The target is ribosomal RNA small subunit methyltransferase G from Enterobacterales, or possibly one domain of it. The site is a largely hydrophobic surface of helices and loops, with arginines at its edge.

Target sequence: MEQSIQPDVSAGSQRNVGTPYSRQHSRCAVSSGTAFIDVGTGPGLPGIPLAIVLPDAHFTLLDSLGKRVRFLRQVQHELKLENITPVQSRVEAYPSEPPFDGVISRAFASLNDMVSWCHHLPGEKGRFYALKGQLPGDEIASLPDNFSVESVEKLRVPQLEGERHLVIIKSNKV

Starting binder sequence: MKKYEKLLKELEEAAEKKDIDGIEKVIIELYIILLEMAKGNKEFPKEDISILGEIFDIIFEIVDEE

This is the structural model for those sequences.
Amino acid sequence: MEQSIQPDVSAGSQRNVGTPYSRQHSRCAVSSGTAFIDVGTGPGLPGIPLAIVLPDAHFTLLDSLGKRVRFLRQVQHELKLENITPVQSRVEAYPSEPPFDGVISRAFASLNDMVSWCHHLPGEKGRFYALKGQLPGDEIASLPDNFSVESVEKLRVPQLEGERHLVIIKSNKV
Amino acid sequence: MKKYEKLLKELEEAAEKKDIDGIEKVIIELYIILLEMAKGNKEFPKEDISILGEIFDIIFEIVDEE
């Protein structure tokens, strides 16, 4: 009997103390806006799970490897996903227009690499969403001057399931 | 349900053998399950949430090894 403390969080207007509702919705609402690109998506992670739980947003799934993109198209066909676009391209060759609301990735070796390769993809108010295992303090300190960390969100309790961090990065435009 | 326990075992076996086709099959099954739950407009059952979390963690580790 597992008591995954039913986050009961989907209870909506439950008027008990506090609102566990917001915790569950935080995980689903990591993305604000409607157009996202998952760079280096591999077998579709995290882009496909996000597209499944956020059907009103659109996810471009970018990978340079043809075998990866063929798998993504197989998933698209089998699951009839209407809000994804698998694309085989190098990130530096992907067009900057129209811009994305969010650039998501877990594939870069460093945050500096992510923003350097992907800077042309988000719009003026767009954000980078970097999925990291460990808290990347050195990488944060090494970000180029025109980018800064807006927030770092811890995604999982580390006791049993490992650690995941979401680093949200913005362009510094004055 | 024990379907997820079978998937977890299959994923671990495929990963240990570096069986890319086997890993992809498990990933597709996982995506199908997630889609069915999302369409159900229901909270995920507690047992399913725990097992799905373990499967996602294993997949992330595999992808991170690249």
């Amino acid at each position: 009997m597992e008591q995954s403390i039913q986050p009961d969080v989907s209870a909506g207007s439950q008027r008990n103390v506090g609102t566990p509702y917001s915790r569950q919705h935080s995980r689903c609402a990591v993305s604000s806006g409607t157009a996202f690109i998952d760079v280096g998506t591999g077998p579709g992670l995290p882009g496909i799970p996000l597209a499944i739980v956020l059907p009103d947003a659109h996810f471009t799934l970018l990978d340079s490897l043809g075998k990866r993109v063929r798998f993504l198209r197989q998933v698209q066909h089998e699951l009839k996903l209407e809000n994804i676009t698998p694309v085989q391209s190098r990130v530096e060759a992907y067009p900057s227009e129209p811009p994305f609301d969010g650039v998501i990735s877990r594939a870069f070796a460093s945050l500096n690499d992510m923003v350097s390769w992907c800077h042309h993809l988000p719009g003026e108010k767009g954000r980078f969403y970097a999925l990291k295992g460990q808290l990347p303090g050195d990488e944060i300190a090494s970000l180029p001057d025109n980018f800064s960390v807006e927030s770092v969100e811890k995604l999982r309790v580390p006791q049993l399931e490992g650690e995941r961090h979401l680093v949200i990065i913005k362009s510094n435009k004055v | 349900m024990k379907k997820y326990e079978k998937l977890l075992k299959e994923l671990e076996e495929a990963a240990e053998k570096k069986d890319i086709d086997g890993i992809e099959k498990v990933i597709i099954e996982l995506y199908i399950i997630l889609l069915e739950m999302a369409k159900g407009n229901k909270e995920f059952p507690k047992e399913d949430i725990s097992i799905l979390g373990e499967i996602f963690d294993i997949i992330f580790e595999i992808v991170d090894e690249e």

The binder, a 66-residue miniprotein, rests its second helix against target residues including Pro49, Ile52, Phe71 and Leu79, while its third reaches Leu45, Arg106 and Arg164. Every structure and binding effect here comes from computation, not experiment. Each variant makes replacements in the current lead, initially the starting binder, and is compared with it.

## Variant 1: position 24

The replacement p.Glu24Lys reverses the charge of a second-helix residue lying against the target's Phe71. It is predicted to hurt binding. Lysine still meets Phe71, though the binder shifts. With the target's Arg68 nearby, a negative charge may suit this spot better.

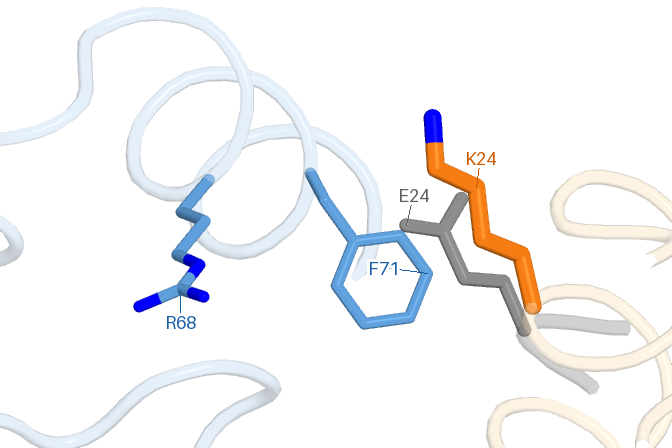
The p.Glu24Lys replacement beside Arg68 and Phe71, with the old side chain gray, the new one orange and target residues blue. Only one of the repeated predictions is pictured each time, with dashes for its possible hydrogen bonds; the text counts only contacts that most of the models share.

## Variant 2: position 43

The binder's Glu43 sits in a loop, without lasting target contact. With p.Glu43Asp in place, predicted binding stays about level. Aspartate keeps the charge and also stays clear of the target.

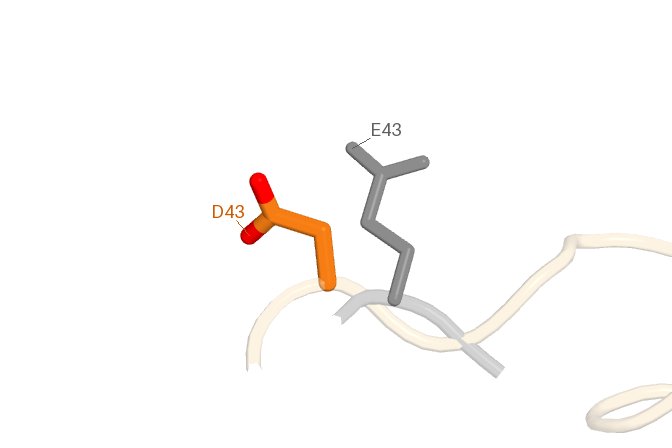
The p.Glu43Asp replacement, with no target residue close enough to show.

## Variant 3: positions 31 and 60

In p.Tyr31Leu + p.Phe60Tyr, two binder aromatics change. Tyr31 hydrogen-bonds to the backbone of the target's Pro43 and nestles among Leu45, Ile48, Pro49 and Val75. Phe60 touches the target's Leu45 and Arg106, with a backbone hydrogen bond to the latter.

The modelled variant looks like a far worse binder, with no reliable placement on the target. Losing Tyr31's ring and hydroxyl is a plausible cause, but the two replacements cannot be separated.

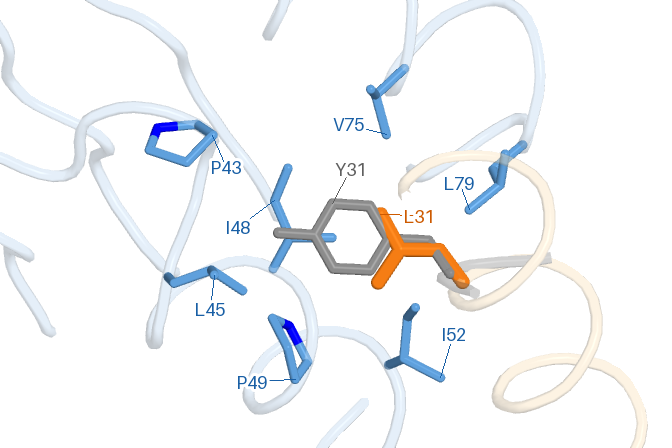
The p.Tyr31Leu replacement among target residues including Pro43, Leu45, Ile48, Pro49 and Val75.

## Variant 4: positions 37 and 47

Next, p.Met37Leu + p.Glu47Ser alters two helical residues that do not steadily touch the target. The pair neither helps nor hurts predicted binding. The binder moves, but both new side chains remain outside the interface.

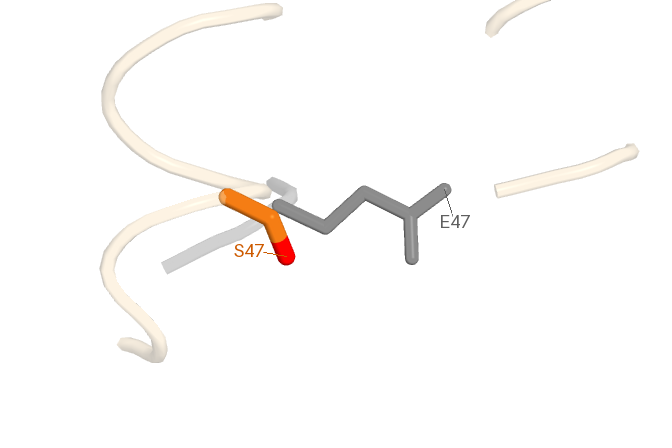
The p.Glu47Ser replacement, with no target residue within drawing range.

## Variant 5: position 60

The replacement p.Phe60Trp enlarges the third-helix ring that meets the target's Leu45 and Arg106. Predicted binding rises, and this variant becomes the current lead. The binder resettles, keeping both partners but losing the backbone hydrogen bond. The indole may fit well between leucine and arginine, although the contacts alone do not explain the gain.

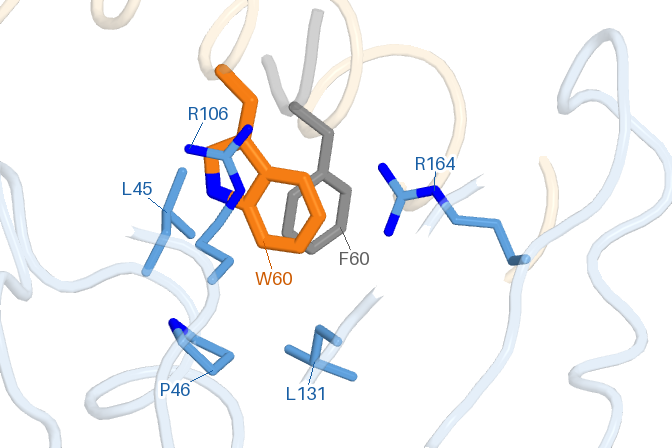
The p.Phe60Trp replacement near the target's Leu45, Arg106 and Arg164.

## Variant 6: position 24

With p.Glu24Pro, proline takes the glutamate's place against the target's Phe71. This looks like a much worse binder in the prediction. The Phe71 contact survives, but binder Ile27 loses target Pro43, and binder Leu34 loses target Val53. Besides removing the charge, proline may distort the helix.

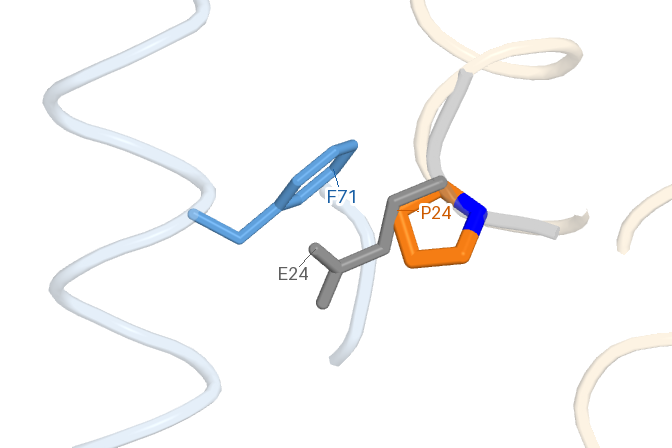
The p.Glu24Pro replacement beside the target's Phe71.

## Variant 7: position 60

The replacement p.Trp60Val puts a small, branched side chain where the indole touches the target's Leu45 and Arg106. It makes little difference to predicted binding, so tryptophan stays. Valine retains Arg106, while both it and the binder's Ile59 lose Leu45. Bulk alone evidently cannot account for tryptophan's edge over phenylalanine.

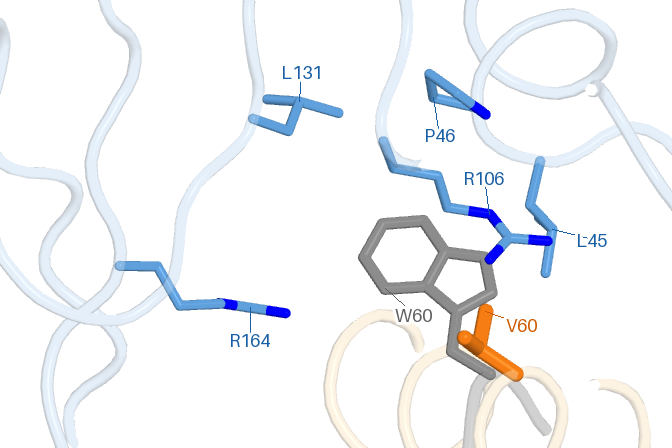
The p.Trp60Val replacement near the target's Leu45 and Arg106.

## Variant 8: position 27

The binder's Ile27, in the second helix, rests against the target's Pro43 and Phe71. With p.Ile27Arg in place, predicted binding falls sharply. Arginine reaches the same partners, but binder Leu34 loses target Val53. A charged group is probably costly between these nonpolar rings.

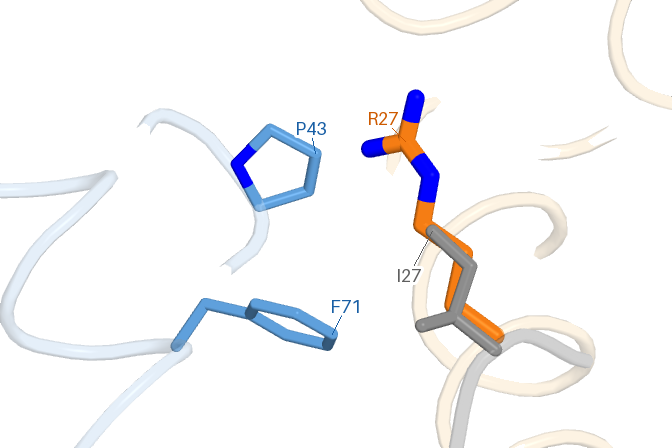
The p.Ile27Arg replacement beside the target's Pro43 and Phe71.

## Variant 9: positions 28 and 51

In p.Ile28Thr + p.Ile51Tyr, the first residue contacts the target's Phe71, Gln74 and Glu78, while the second has no regular partner. The modelled variant looks neither better nor worse than the current lead.

Thr28 only grazes the target, and Tyr51 stays clear. As the binder shifts, it gains contact with the target's Leu131 and Arg106 and loosens around Leu45, Pro49 and Val53. These changes may offset each other.

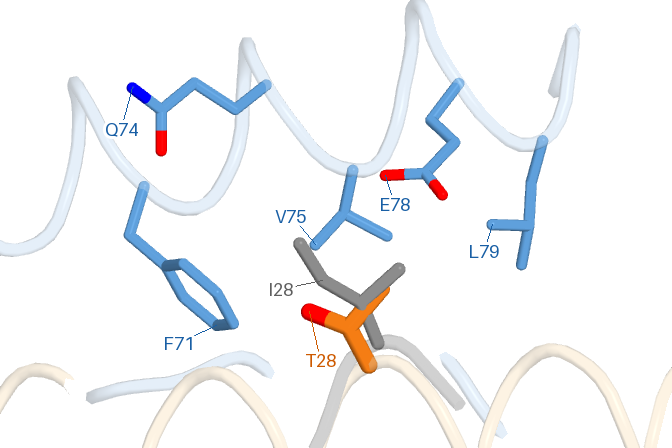
The p.Ile28Thr replacement near the target's Phe71, Gln74, Val75 and Glu78.

## Variant 10: position 24

The replacement p.Glu24Arg brings a positive charge to the residue beside the target's Phe71. It hurts predicted binding badly. Arginine keeps that contact, but binder Ile28 loses target Gln74, and binder Leu34 loses target Val53. The target's Lys67 is close, so this again suggests a preference for an acid.

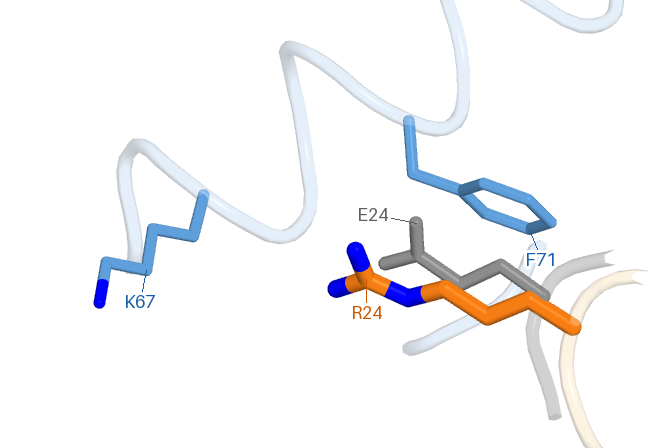
The p.Glu24Arg replacement beside the target's Lys67 and Phe71.

## Variant 11: positions 34 and 66

Here p.Leu34Tyr + p.Glu66Gln changes a second-helix leucine touching the target's Pro49, Ile52 and Val53, and a terminal glutamate forming salt bridges with its Lys67 and Arg68. Predicted binding rises, and the pair is carried forward in the current lead.

Tyr34 keeps the leucine's partners, while Gln66 merely brushes Arg68. In the adjusted complex, binder Tyr31 gains target Leu79, and binder Ile27 loses target Pro43. The broader ring may cover its hydrophobic patch better, but neither replacement is tested alone.

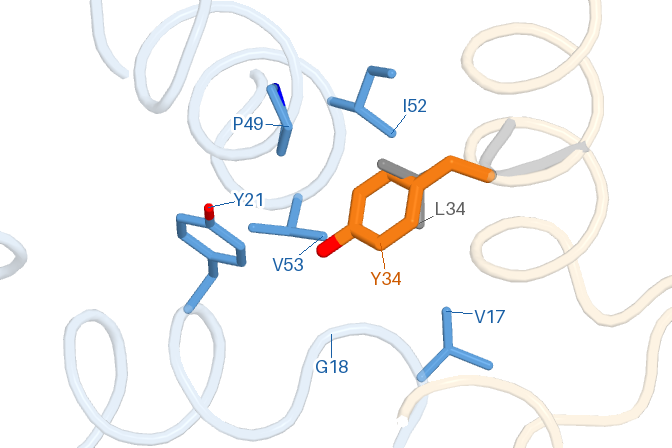
The p.Leu34Tyr replacement near the target's Tyr21, Pro49, Ile52 and Val53.

## Variant 12: positions 35 and 38

In the second helix, p.Leu35Asn + p.Ala38Ile replaces a leucine lying against the target's Ile52 and Leu79, and an alanine just skimming Ile52. The predicted result is a far worse binder. The binder shifts, with Asn35 keeping the leucine's partners and Ile38 meeting target Ile52 and Val53. Burying a polar amide could be costly, as could crowding at position 38.

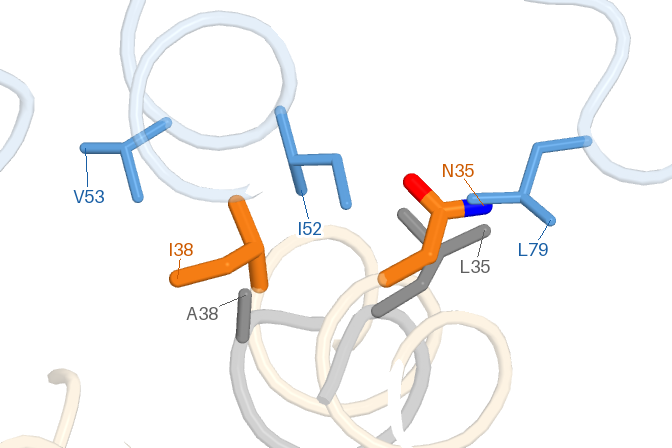
The p.Leu35Asn + p.Ala38Ile replacements beside the target's Ile52, Val53 and Leu79.

## Variant 13: positions 38 and 57

The pair p.Ala38Ile + p.Asp57Asn enlarges the same alanine near the target's Ile52 and neutralizes a third-helix aspartate that bridges to its Arg106 and Arg164. This hurts predicted binding. Ile38 again meets target Ile52 and Val53, but Asn57 has only a faint contact with Arg164. The lost salt bridges are a likely cost, though Ile38 may contribute.

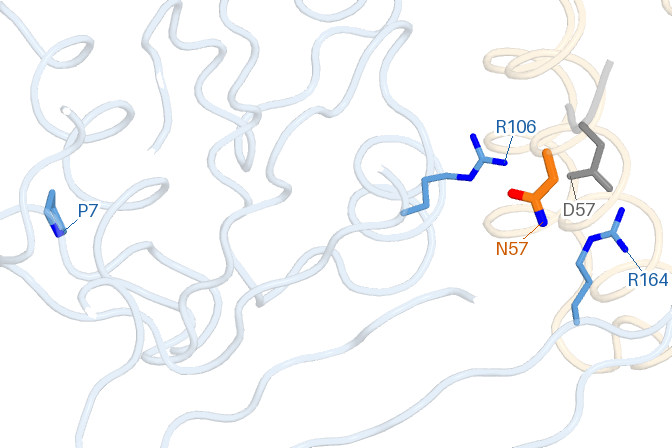
The p.Asp57Asn replacement near the target's Arg106 and Arg164.

## Variant 14: positions 37 and 51

Neither residue changed by p.Met37Leu + p.Ile51Thr has a steady hold on the target. With both in place, predicted binding falls. Leu37 now reaches the target's Gln159, while Thr51 stays clear. The binder moves, its Phe56 trading target Pro49 for Leu160 and its Asp57 losing the bridge to Arg106. The effect may therefore be indirect.

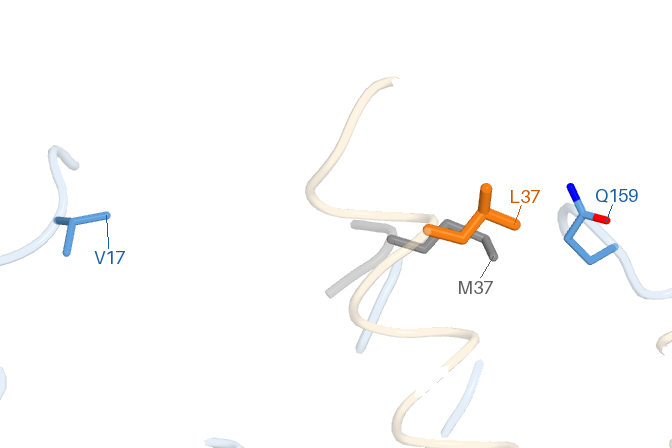
The p.Met37Leu replacement near the target's Val17 and Gln159.

## Variant 15: positions 24 and 46

In p.Glu24Leu + p.Lys46Leu, leucines replace the glutamate by the target's Phe71 and a third-helix lysine outside the interface. The modelled variant looks like a worse binder. Leu24 keeps Phe71, and Leu46 finds the target's Leu155. Other contacts appear too, but binder Trp60 leaves target Leu45 and Arg106, and binder Phe56 leaves target Pro49. The new contacts seem a poor exchange, and the missing acid may also matter.

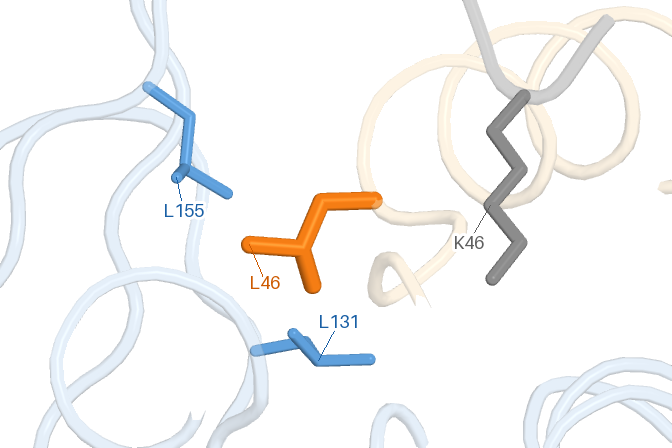
The p.Lys46Leu replacement near the target's Leu131 and Leu155.

## Variant 16: positions 37 and 66

The pair p.Met37Gln + p.Gln66Glu changes a methionine without a steady partner and restores the acid where glutamine brushes the target's Arg68. It is predicted to hurt binding severely. Neither new residue holds the target, so the earlier terminal salt bridges do not return. The binder shifts, its Glu54 gaining a bridge to target Arg164 and its Val63 losing target Pro43. These contacts do not explain so large a drop.

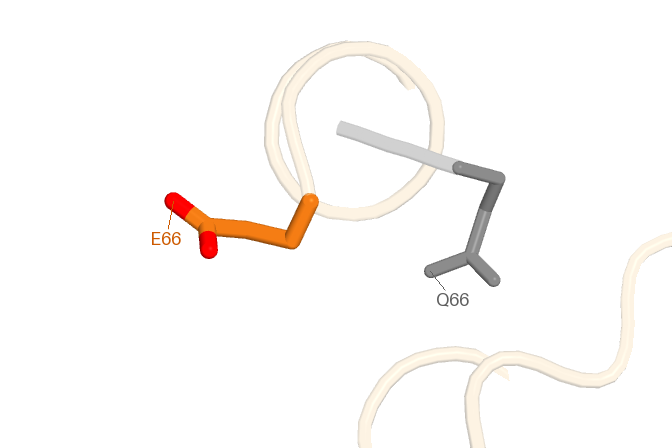
The p.Gln66Glu replacement, with no target residue near enough to appear.

## Variant 17: position 35

The binder's Leu35 lies against the target's Ile52 and Leu79. With p.Leu35Phe in place, predicted binding falls steeply. The ring keeps both and adds target Leu81, but the binder moves and its Ile32 loses Leu79. Taken with the asparagine variant, this suggests that leucine's shape matters as well as its hydrophobicity.

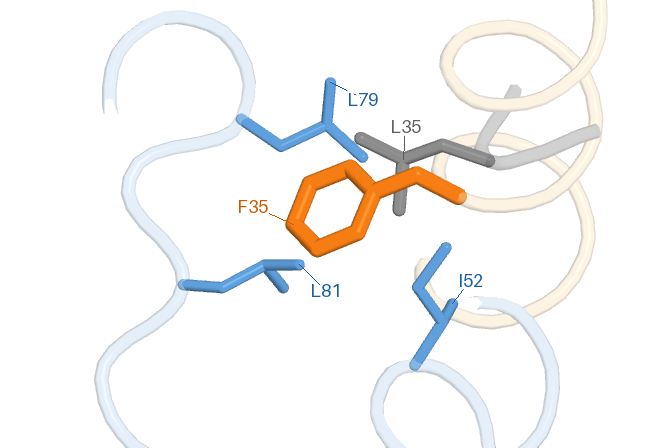
The p.Leu35Phe replacement among the target's Ile52, Leu79 and Leu81.

## Variant 18: positions 27 and 61

In p.Ile27Met + p.Glu61Ile, the isoleucine touches the target's Phe71, while the third-helix glutamate has no lasting contact. The prediction is a much worse binder. Met27 adds target Pro43 and Leu45, and Ile61 reaches target Leu160. However, the binder's Phe56, Asp57 and Trp60 lose Pro49, Arg106 and Leu45, respectively. Either replacement may be displacing the third helix.

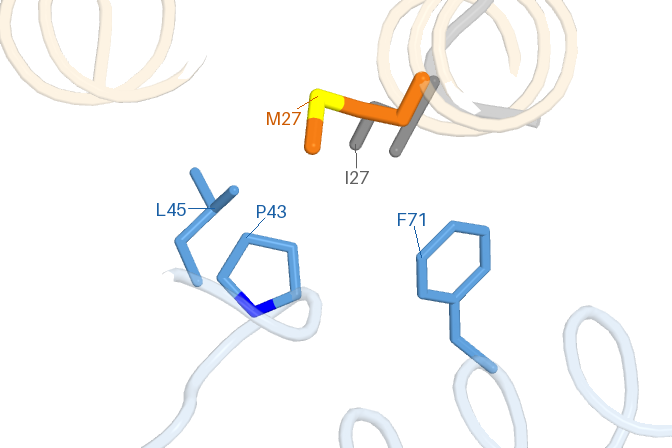
The p.Ile27Met replacement beside the target's Pro43, Leu45 and Phe71.

## What the predictions favor

The best design overall is variant 11, carrying p.Leu34Tyr + p.Phe60Trp + p.Glu66Gln. It is predicted to bind far better than the starting binder, with a confidently modelled interface.

Final binder sequence: MKKYEKLLKELEEAAEKKDIDGIEKVIIELYIIYLEMAKGNKEFPKEDISILGEIFDIIWEIVDEQ

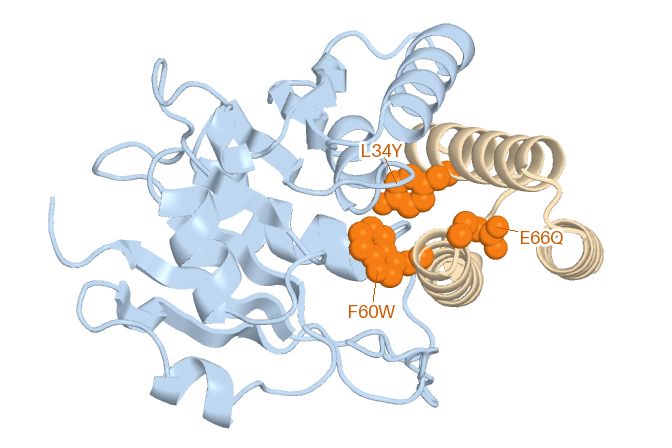
The final complex, with the target pale blue, the binder pale orange and side chains that differ from the start as orange spheres.

The predictions favor a closely fitted hydrophobic face on the binder's second helix. Tyr31 sits at its center, hydrogen-bonded to the backbone of target Pro43. Around it are Ile27 against target Phe71, Tyr34 over target Pro49, Ile52 and Val53, and Leu35 against target Ile52 and Leu79. Position 24 does best as glutamate, perhaps because basic target residues lie nearby.

On the third helix, the binder's Phe56, Ile59 and Trp60 cover target Leu45, although valine does about as well at position 60. An acid at position 57 pairs with target Arg106 and Arg164. The favored design ends in glutamine, whose separate contribution is unknown.

The predictions argue against positive charge at binder positions 24 and 27, proline at 24, and an aromatic ring at 35. Less certainly, since the evidence comes from paired replacements, they discourage leucine at 31, asparagine at 35 or 57, and isoleucine at 38. New hydrophobic contacts at the rim are best avoided when they come at the expense of the central ones.